Scientist: The target is an IclR family transcriptional regulator from Actinacidiphila glaucinigra, possibly just one domain of it. The site is its C-terminal helix with the neighbouring strands and loops, and the binder is a helical minibinder of 94 residues.

The target sequence is MHLAVVDGADTVFLEKLTGRCSTRITSRAGGRLPAHCTATGKALLAHRTPPGLAAVLGLGLRRRTPRTIVVPRLLLQDLVRTRARGYAVNWEEAEVGVSAVAAPSTGRGSARAAPVAAVSVTGATRGLRPDHVAPVVCAAARALSHELARP

The starting binder is MSDDDEDFFEEMLDQIIELLETLLEFMRRKGRSKDAIRGVEDLIKFAKFMKKNGDIDEITIEAGFDALRFLIRFFLRRDRGRDRDRFLRFLRRL

Structure prediction before any mutation:
């Protein structure tokens, strides 16, 4: 399980939240990946204002795998679904054989506040069941909401 | 998944539920936010749902333990009392 933020068009992984010895699929703490192809990036982009989202689209959508969403209209459709269901899915979009689920967490109690971070679970695609993992990720992200902004 | 694997994962879900219920009582005592309480309540409900339906998978159970470990460490970060030590002993058993 990871905690991450978006900086510009990149997902920045802040912390690898503790896991068992089965973390064979590695995302590096402090690593940067394009926001449009990561579950954490898409979870946060789904709540961006139109200008903020246009800025990401203007930098281009680089292909990393055959499943990467590289058409702006299709990414926006995926972000609409992400917002509606409350979590994002990366289905081999950043790395073949690796998928992830992420949910956004809000840092302040304002209804206007954009989410400031996302919680994610990453695993081998064969063993990842988004319908089972999403409730866990969403609940963990909710448990952190309004608590991350408190020093 | 075999019957032996489901019995093992069901026992792990029981441990997750017990620790989450203990964490929830601690969080209520400390007056944590309504969203934080609700998030932990939702984790408990989902764990009980999975146990009842028997549709249990390894990655989801690992995610449950990761969420549990993180939330315990996060909410006990400022607590230097007996509750912190008690939870850390429970985590070491897992």
């Amino acid at each position: 399980m990871h905690l991450a933020v978006v900086d510009g068009a990149d997902t920045v992984f802040l912390e690898k939240l503790t896991g068992r010895c089965s973390t064979r699929i590695t995302s590096r703490a402090g690593g940067r990946l394009p926001a449009h192809c990561t579950a954490t990036g898409k979870a946060l982009l789904a709540h961006r204002t139109p200008p903020g989202l246009a800025a990401v689209l203007g930098l281009g959508l680089r292909r990393r795998t055959p499943r990467t969403i590289v058409v702006p209209r299709l990414l926006l459709q995926d972000l609409v679904r992400t917002r509606a269901r409350g979590y994002a899915v990366n289905w081999e979009e950043a790395e073949v054989g690796v998928s992830a689920v992420a949910a956004p967490s809000t840092g302040r109690g304002s209804a206007r506040a954009a989410p400031v971070a996302a919680v994610s679970v990453t695993g081998a695609t064969r063993g990842l069941r988004p319908d089972h993992v999403a409730p866990v990720v969403c609940a963990a992200a909710r448990a952190l909401s309004h608590e991350l902004a408190r020093p | 998944m075999s019957d032996d694997d489901e019995d093992f994962f069901e026992e792990m879900l029981d441990q997750i539920i017990e620790l989450l219920e203990t964490l929830l009582e601690f969080m209520r005592r400390k007056g944590r936010s309504k969203d934080a309480i609700r998030g932990v309540e939702d984790l408990i409900k989902f764990a009980k749902f999975m146990k009842k339906n028997g549709d249990i998978d390894e990655i989801t159970i690992e995610a449950g333990f990761d969420a549990l470990r993180f939330l315990i460490r996060f909410f006990l970060r400022r607590d230097r009392g007996r509750d912190r030590d008690r939870f850390l002993r429970f985590l070491r058993r897992l």

Colleague: Every structure and binding outcome here comes from a computational prediction, and none is measured. Initially, the binder's second helix lies against the target's P135, V136, A139 and R142, while its third helix reaches from the target's L128 to L148.

Scientist: How does the mutant S33R+I59V+T60Y+D66A compare with the start?

Colleague: It comes out far behind in the prediction. Originally, S33 hydrogen-bonds to target E147, I59 touches target G127 and L128, T60 rests on target H132, and D66 hydrogen-bonds to the target backbone at M1 and G19. Alanine cannot make those side-chain bonds, and tyrosine may crowd H132, but the mutant has no reliable pose to check.

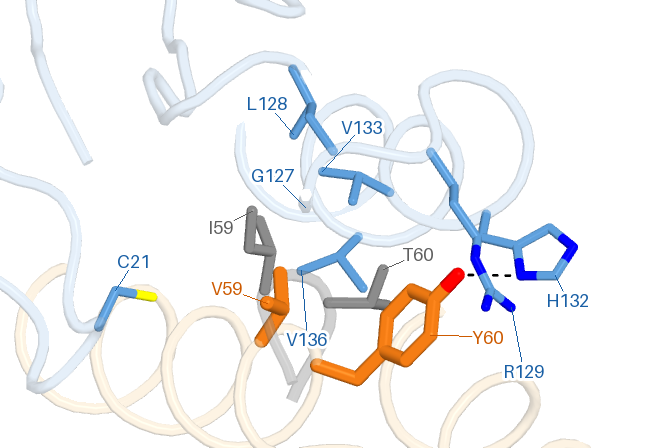
I59V and T60Y near target G127, L128 and H132, with old side chains gray, new ones orange and target residues blue. Here and below, any dashes link polar atoms that lie close in one sampled model; a bond that most other predictions lack is treated as absent in the text.

Scientist: What about M12W+R38W+D66H?

Colleague: That is a large predicted loss. W12, in the first helix, only grazes target R20. W38 lies against target R142 as the arginine does, without the charge repulsion. H66 keeps the hydrogen bond to target G19 but drops the one to M1. Binder S33 also loses its bonds to target E147, so the cost may extend beyond the edited positions.

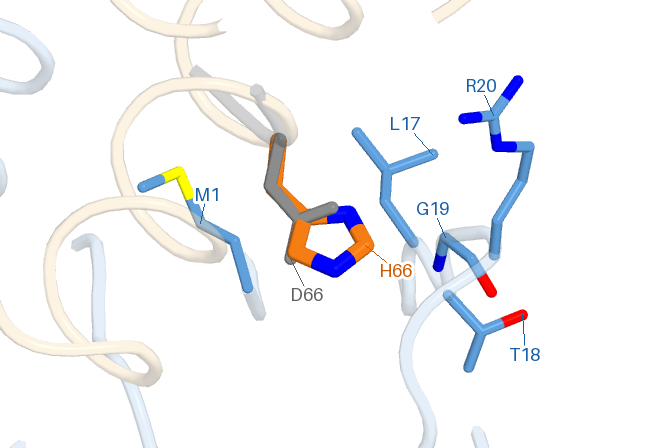
D66H beside target M1, T18 and G19.

Scientist: And F8L+R32Y+E41Q+I59F?

Colleague: It is predicted to be harmless, with no clear gain, so the start remains the running best. Positions 8 and 41 make no lasting target contact. The aromatic F59 reaches further than isoleucine, adding target V121, T122, G123 and V133. In the loop before the second helix, Y32 trades a salt bridge with target E147 for simple packing. Those effects may cancel.

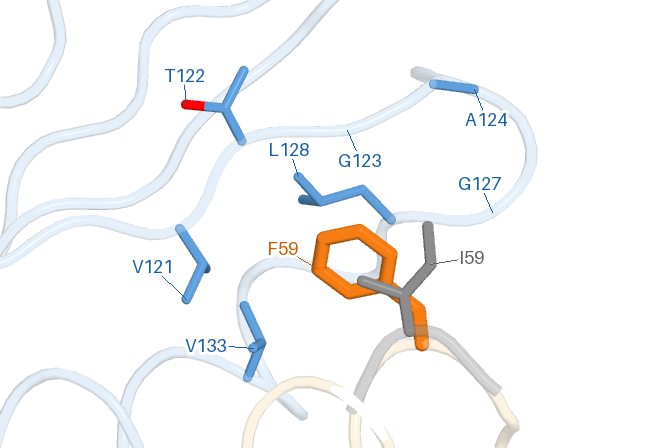
I59F among target V121, G123, L128 and V133.

Scientist: How does L43I+D57N+A63M fare?

Colleague: It is far inferior by the score, with no trustworthy placement. In the running best, L43 packs against target V136 and A139, the loop residue D57 hydrogen-bonds to target H132, and A63 meets target V121. Methionine may be too long for an alanine's space, though the altered branching at 43 or lost charge at 57 could also matter.

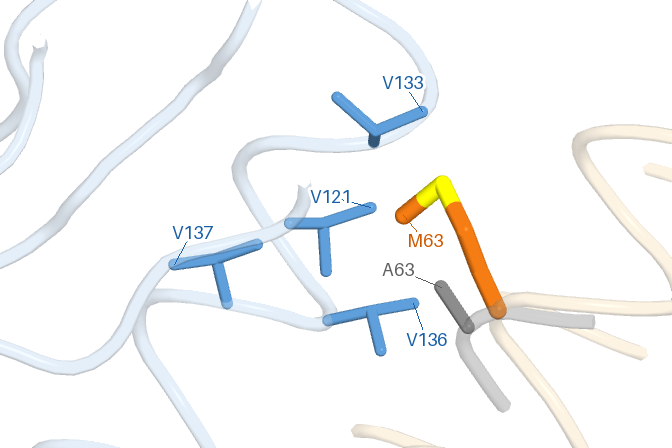
A63M near target V121, V133 and V136.

Scientist: What happens with G39S+F46L+D66N?

Colleague: The prediction puts it far behind. In the second helix, S39 presses on target A143, which glycine only brushes, and L46 still covers target P135 and V136 with a smaller side chain. N66 loses the aspartate's backbone hydrogen bonds. Binder S33 and D35 also lose polar links to target E147 and R142, so a thinner polar network is a plausible cause.

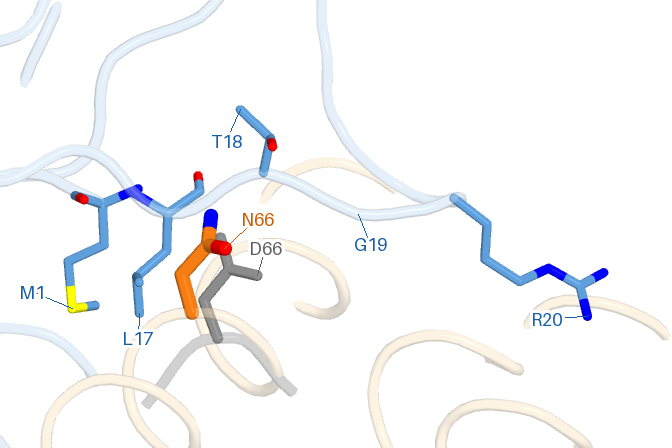
D66N beside target M1, T18 and G19.

Scientist: And V40F+D57G+T60H+L71N?

Colleague: It is predicted to be very harmful, and its pose is uncertain. V40 starts out just reaching target A143, leaving perhaps little room for a ring. Glycine removes the side chain bonding to target H132, and histidine adds bulk beside it. Asparagine puts a polar group where L71 meets the nonpolar target A143 and L144. Any of these could contribute.

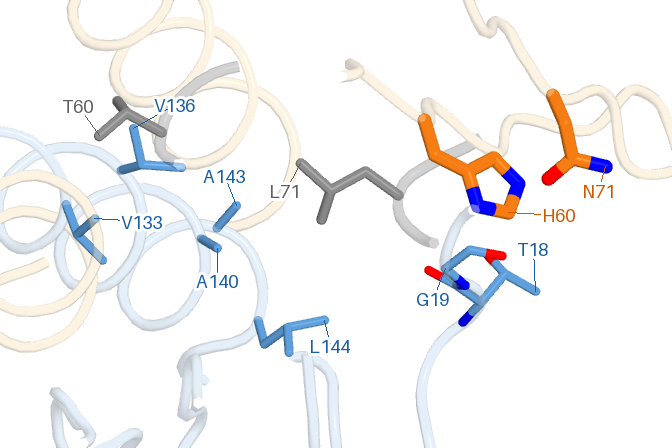
T60H and L71N, laid onto the earlier design's pose, near target V133, A143 and L144.

Scientist: What does A36M+M50F+R73K do?

Colleague: It comes out behind in the prediction. M36 keeps the alanine's contact with target A143 but loses E147, and F50 only skims target H132 and V136. K73 swaps packing on target T18 for a salt bridge with E15. The polar links from binder S33 and D35 disappear again, perhaps because the longer residue at 36 displaces its neighbours.

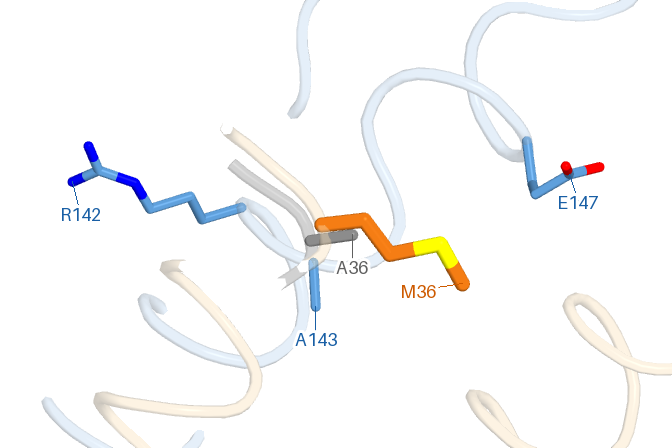
A36M near target R142, A143 and E147.

Scientist: How about I59F+F70M+L71V+L91F?

Colleague: This is a predicted gain, and it becomes the running best. F59 again spreads across target V121 to G123 and V133. The flexible M70 keeps target L17 and L144 and adds M1, V119 and A140, while V71 trades target L144 for A140. F91, in the fourth helix, has no persistent target contact.

Scientist: So does the phenylalanine at 59 deserve the credit?

Colleague: Not by itself, since it also appears in the mutant that ties. Broader nonpolar packing along the third helix is a reasonable inference, but the edits arrive together.

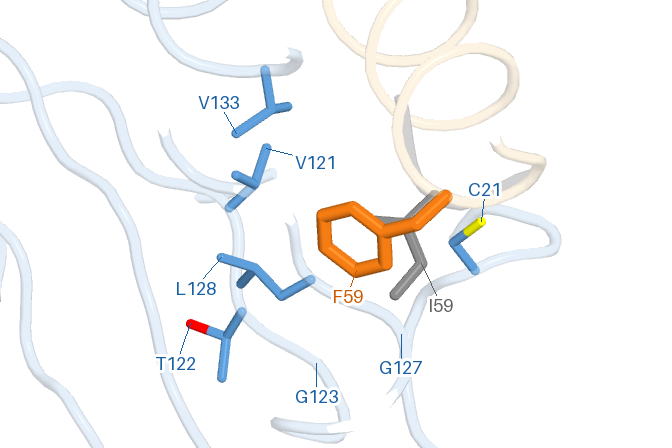
I59F against target V121, G123, L128 and V133.

Scientist: Building on that, what does F59Y+E62D+A67I give?

Colleague: It is superior by the score, and these edits carry forward into a new running best. Y59 keeps target G127 and L128, exchanges its other packing for R20 and C21, and hydrogen-bonds to the backbone of G123, which phenylalanine's side chain cannot do. D62 retains the glutamate's salt bridge with target R20, and binder E58 gains another. Where alanine touches only target M1, I67 meets T23, V121, V136 and V137. Filling that largely nonpolar patch probably complements the new polar contacts.

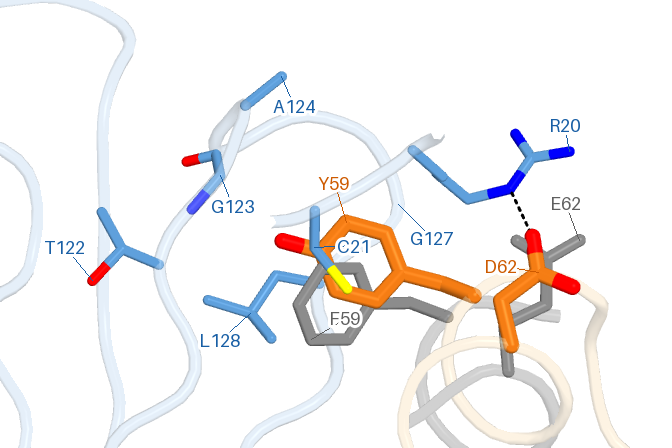
F59Y and E62D near target R20, C21, G123 and L128.

Scientist: What about R38K+F46H+I67K+F75M?

Colleague: The predicted loss is large, and no dependable pose emerges. Lysine at 67 would bring a charge among the target valines, which is the likeliest problem chemically. Histidine also makes the cover over target P135 and V136 more polar, and methionine removes a ring from target L144 and E147. K38 keeps a positive charge near target R142.

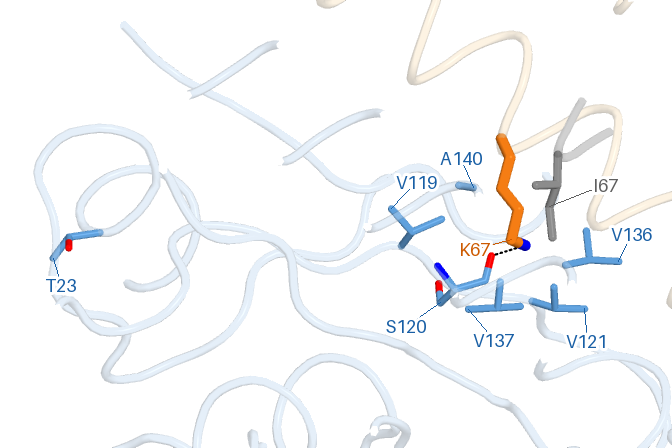
I67K near target T23, V121, V136 and V137.

Scientist: And D35E+A36F+L43F?

Colleague: It falls far behind the running best in the prediction, without a credible placement. All three edits enlarge second-helix residues. Beforehand, D35 lightly touches the target around H146, A36 sits on target A143, and L43 on target A139 and A140. Facing such small residues, the helix probably lies too close to accommodate two new rings.

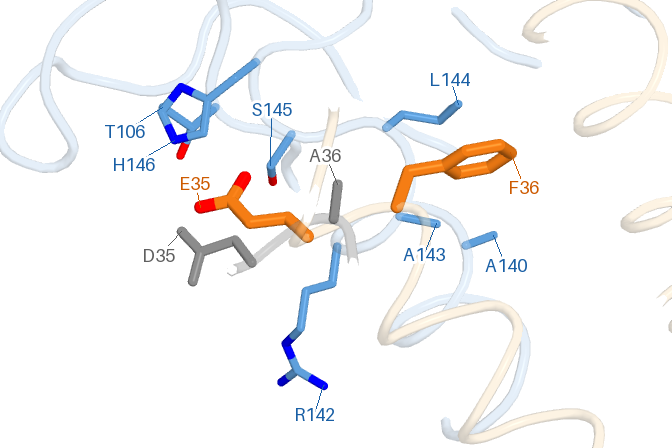
A36F and D35E, laid onto the earlier design's pose, near target R142, A143 and H146.

Scientist: How does G39M+D42L+A63L+F74Y compare?

Colleague: By the score it is much inferior, and the new contacts cannot be trusted. Leucine cannot keep the salt bridge from D42 to target R142. G39 and A63, facing target A143 and V121, both gain bulk. Tyrosine adds a hydroxyl where F74 lies against target L144, E147 and L148. Crowding and the lost charge pair are both plausible causes.

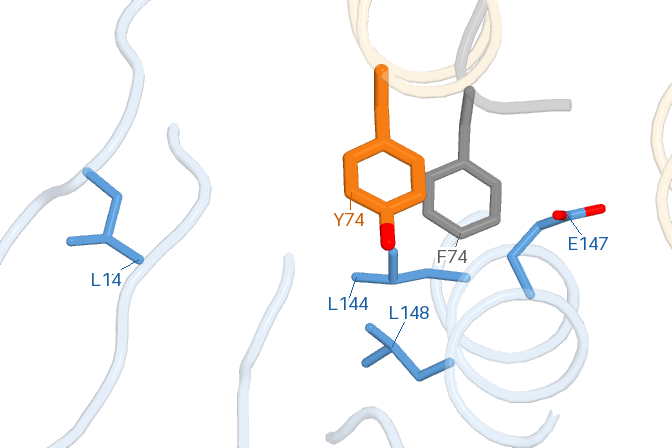
F74Y near target L144, E147 and L148.

Scientist: What of R32K+A36L+R38Q+F75Y?

Colleague: It is predicted to be strongly harmful, with the pose unresolved. Lysine could in principle keep R32's salt bridge to target E147, glutamine removes the repulsion from target R142, and tyrosine retains a ring for target L144. That leaves me suspecting leucine against target A143, since every enlargement of A36 accompanies a loss, although never as a lone edit.

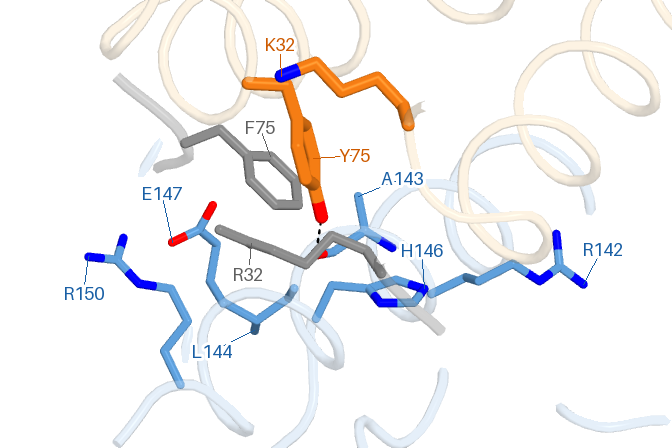
F75Y and R32K near target L144, E147 and R150.

Scientist: And D35E+F46D+D62H+M70I?

Colleague: It trails by a wide margin in the prediction and has no convincing pose. Aspartate replaces the ring over target P135 and V136 with a charge, and histidine gives up the acid paired with target R20. In the running best, M70 lies along target T23, R24 and I25, where branched isoleucine may fit poorly. The small extension at 35 cannot be judged separately.

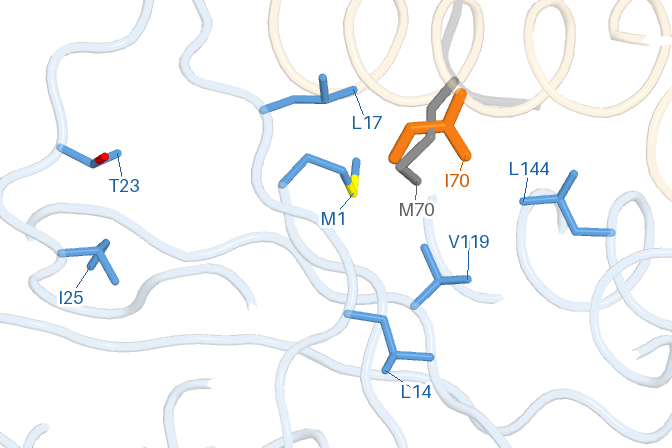
M70I near target T23, I25 and V119.

Scientist: What does D35E+F46E+R73I do?

Colleague: That gives a heavy predicted loss. E35 gains a hydrogen bond to target S145, while I73 loses the arginine's faint contact with target L14. E46 still touches target P135 and V136, but a carboxylate suits that nonpolar surface poorly. Binder E58 and Y59 also let go of target R20. Every replacement of F46 accompanies a large loss, suggesting that its ring matters, though E35 is also a recurring suspect.

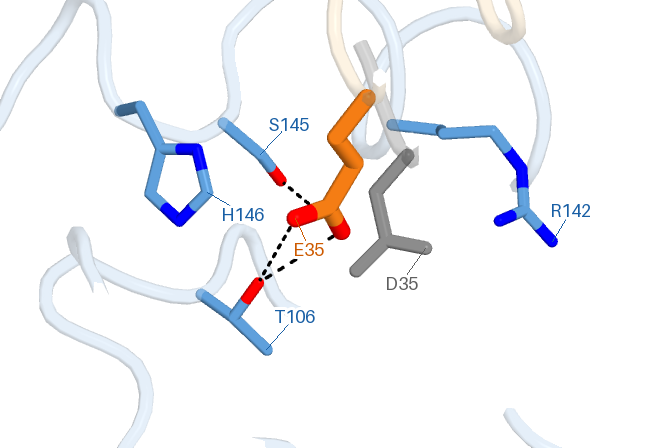
D35E beside target R142, S145 and H146.

Scientist: How about R32Q+D66N+V71T+R73Y?

Colleague: It is inferior by the score. Q32 loses the salt bridge with target E147, and N66 loses the one that aspartate makes with target K16 in the running best. The more polar T71 moves from target A140 to L144, and Y73 makes no lasting contact. Binder R78 gains a bridge to target E147, but that apparently does not offset the lost charge pairs and the packing M70 gives up.

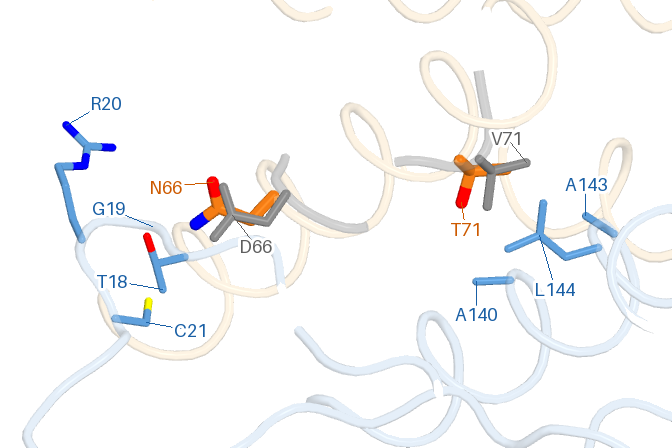
D66N and V71T near target G19, C21, A140 and L144.

Scientist: Which design is best overall?

Colleague: The one carrying I59Y+E62D+A67I+F70M+L71V+L91F. It comes out far ahead of the start in the prediction, with a confidently modelled interface, though real binding is unknown.

Its sequence is MSDDDEDFFEEMLDQIIELLETLLEFMRRKGRSKDAIRGVEDLIKFAKFMKKNGDIDEYTIDAGFDILRMVIRFFLRRDRGRDRDRFLRFFRRL

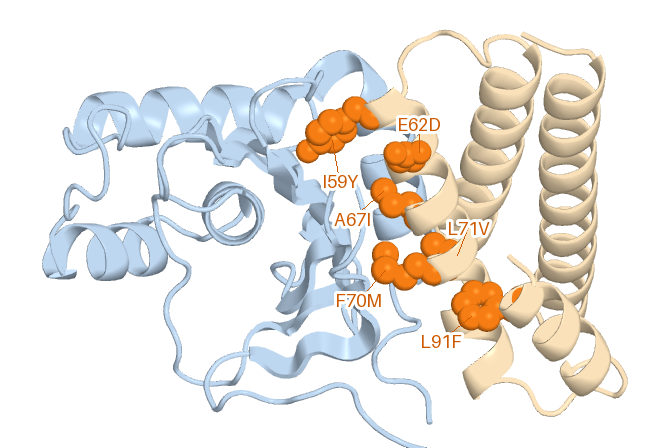
The final complex, with the target pale blue, the binder pale orange and side chains that differ from the start as orange spheres.

Scientist: What does this target want from a binder?

Colleague: The predictions favor a nonpolar face on the third helix: isoleucine at 67 among the target's valines, flexible methionine at 70, valine at 71, and phenylalanines at 74 and 75 over target L144. They favor tyrosine at 59, bonding to the target backbone, and acids at 58, 62 and 66 facing target R20 and K16. On the second helix, they favor keeping L43 and F46 against the target's nonpolar surface and D42 paired with target R142.

Since no edit appears alone, the cautions are inferences too. The predictions argue against extra bulk at binder positions 36, 39, 60 and 63, polar or charged residues at 46, 67 and 71, and removing the acids that pair with the target's basic residues.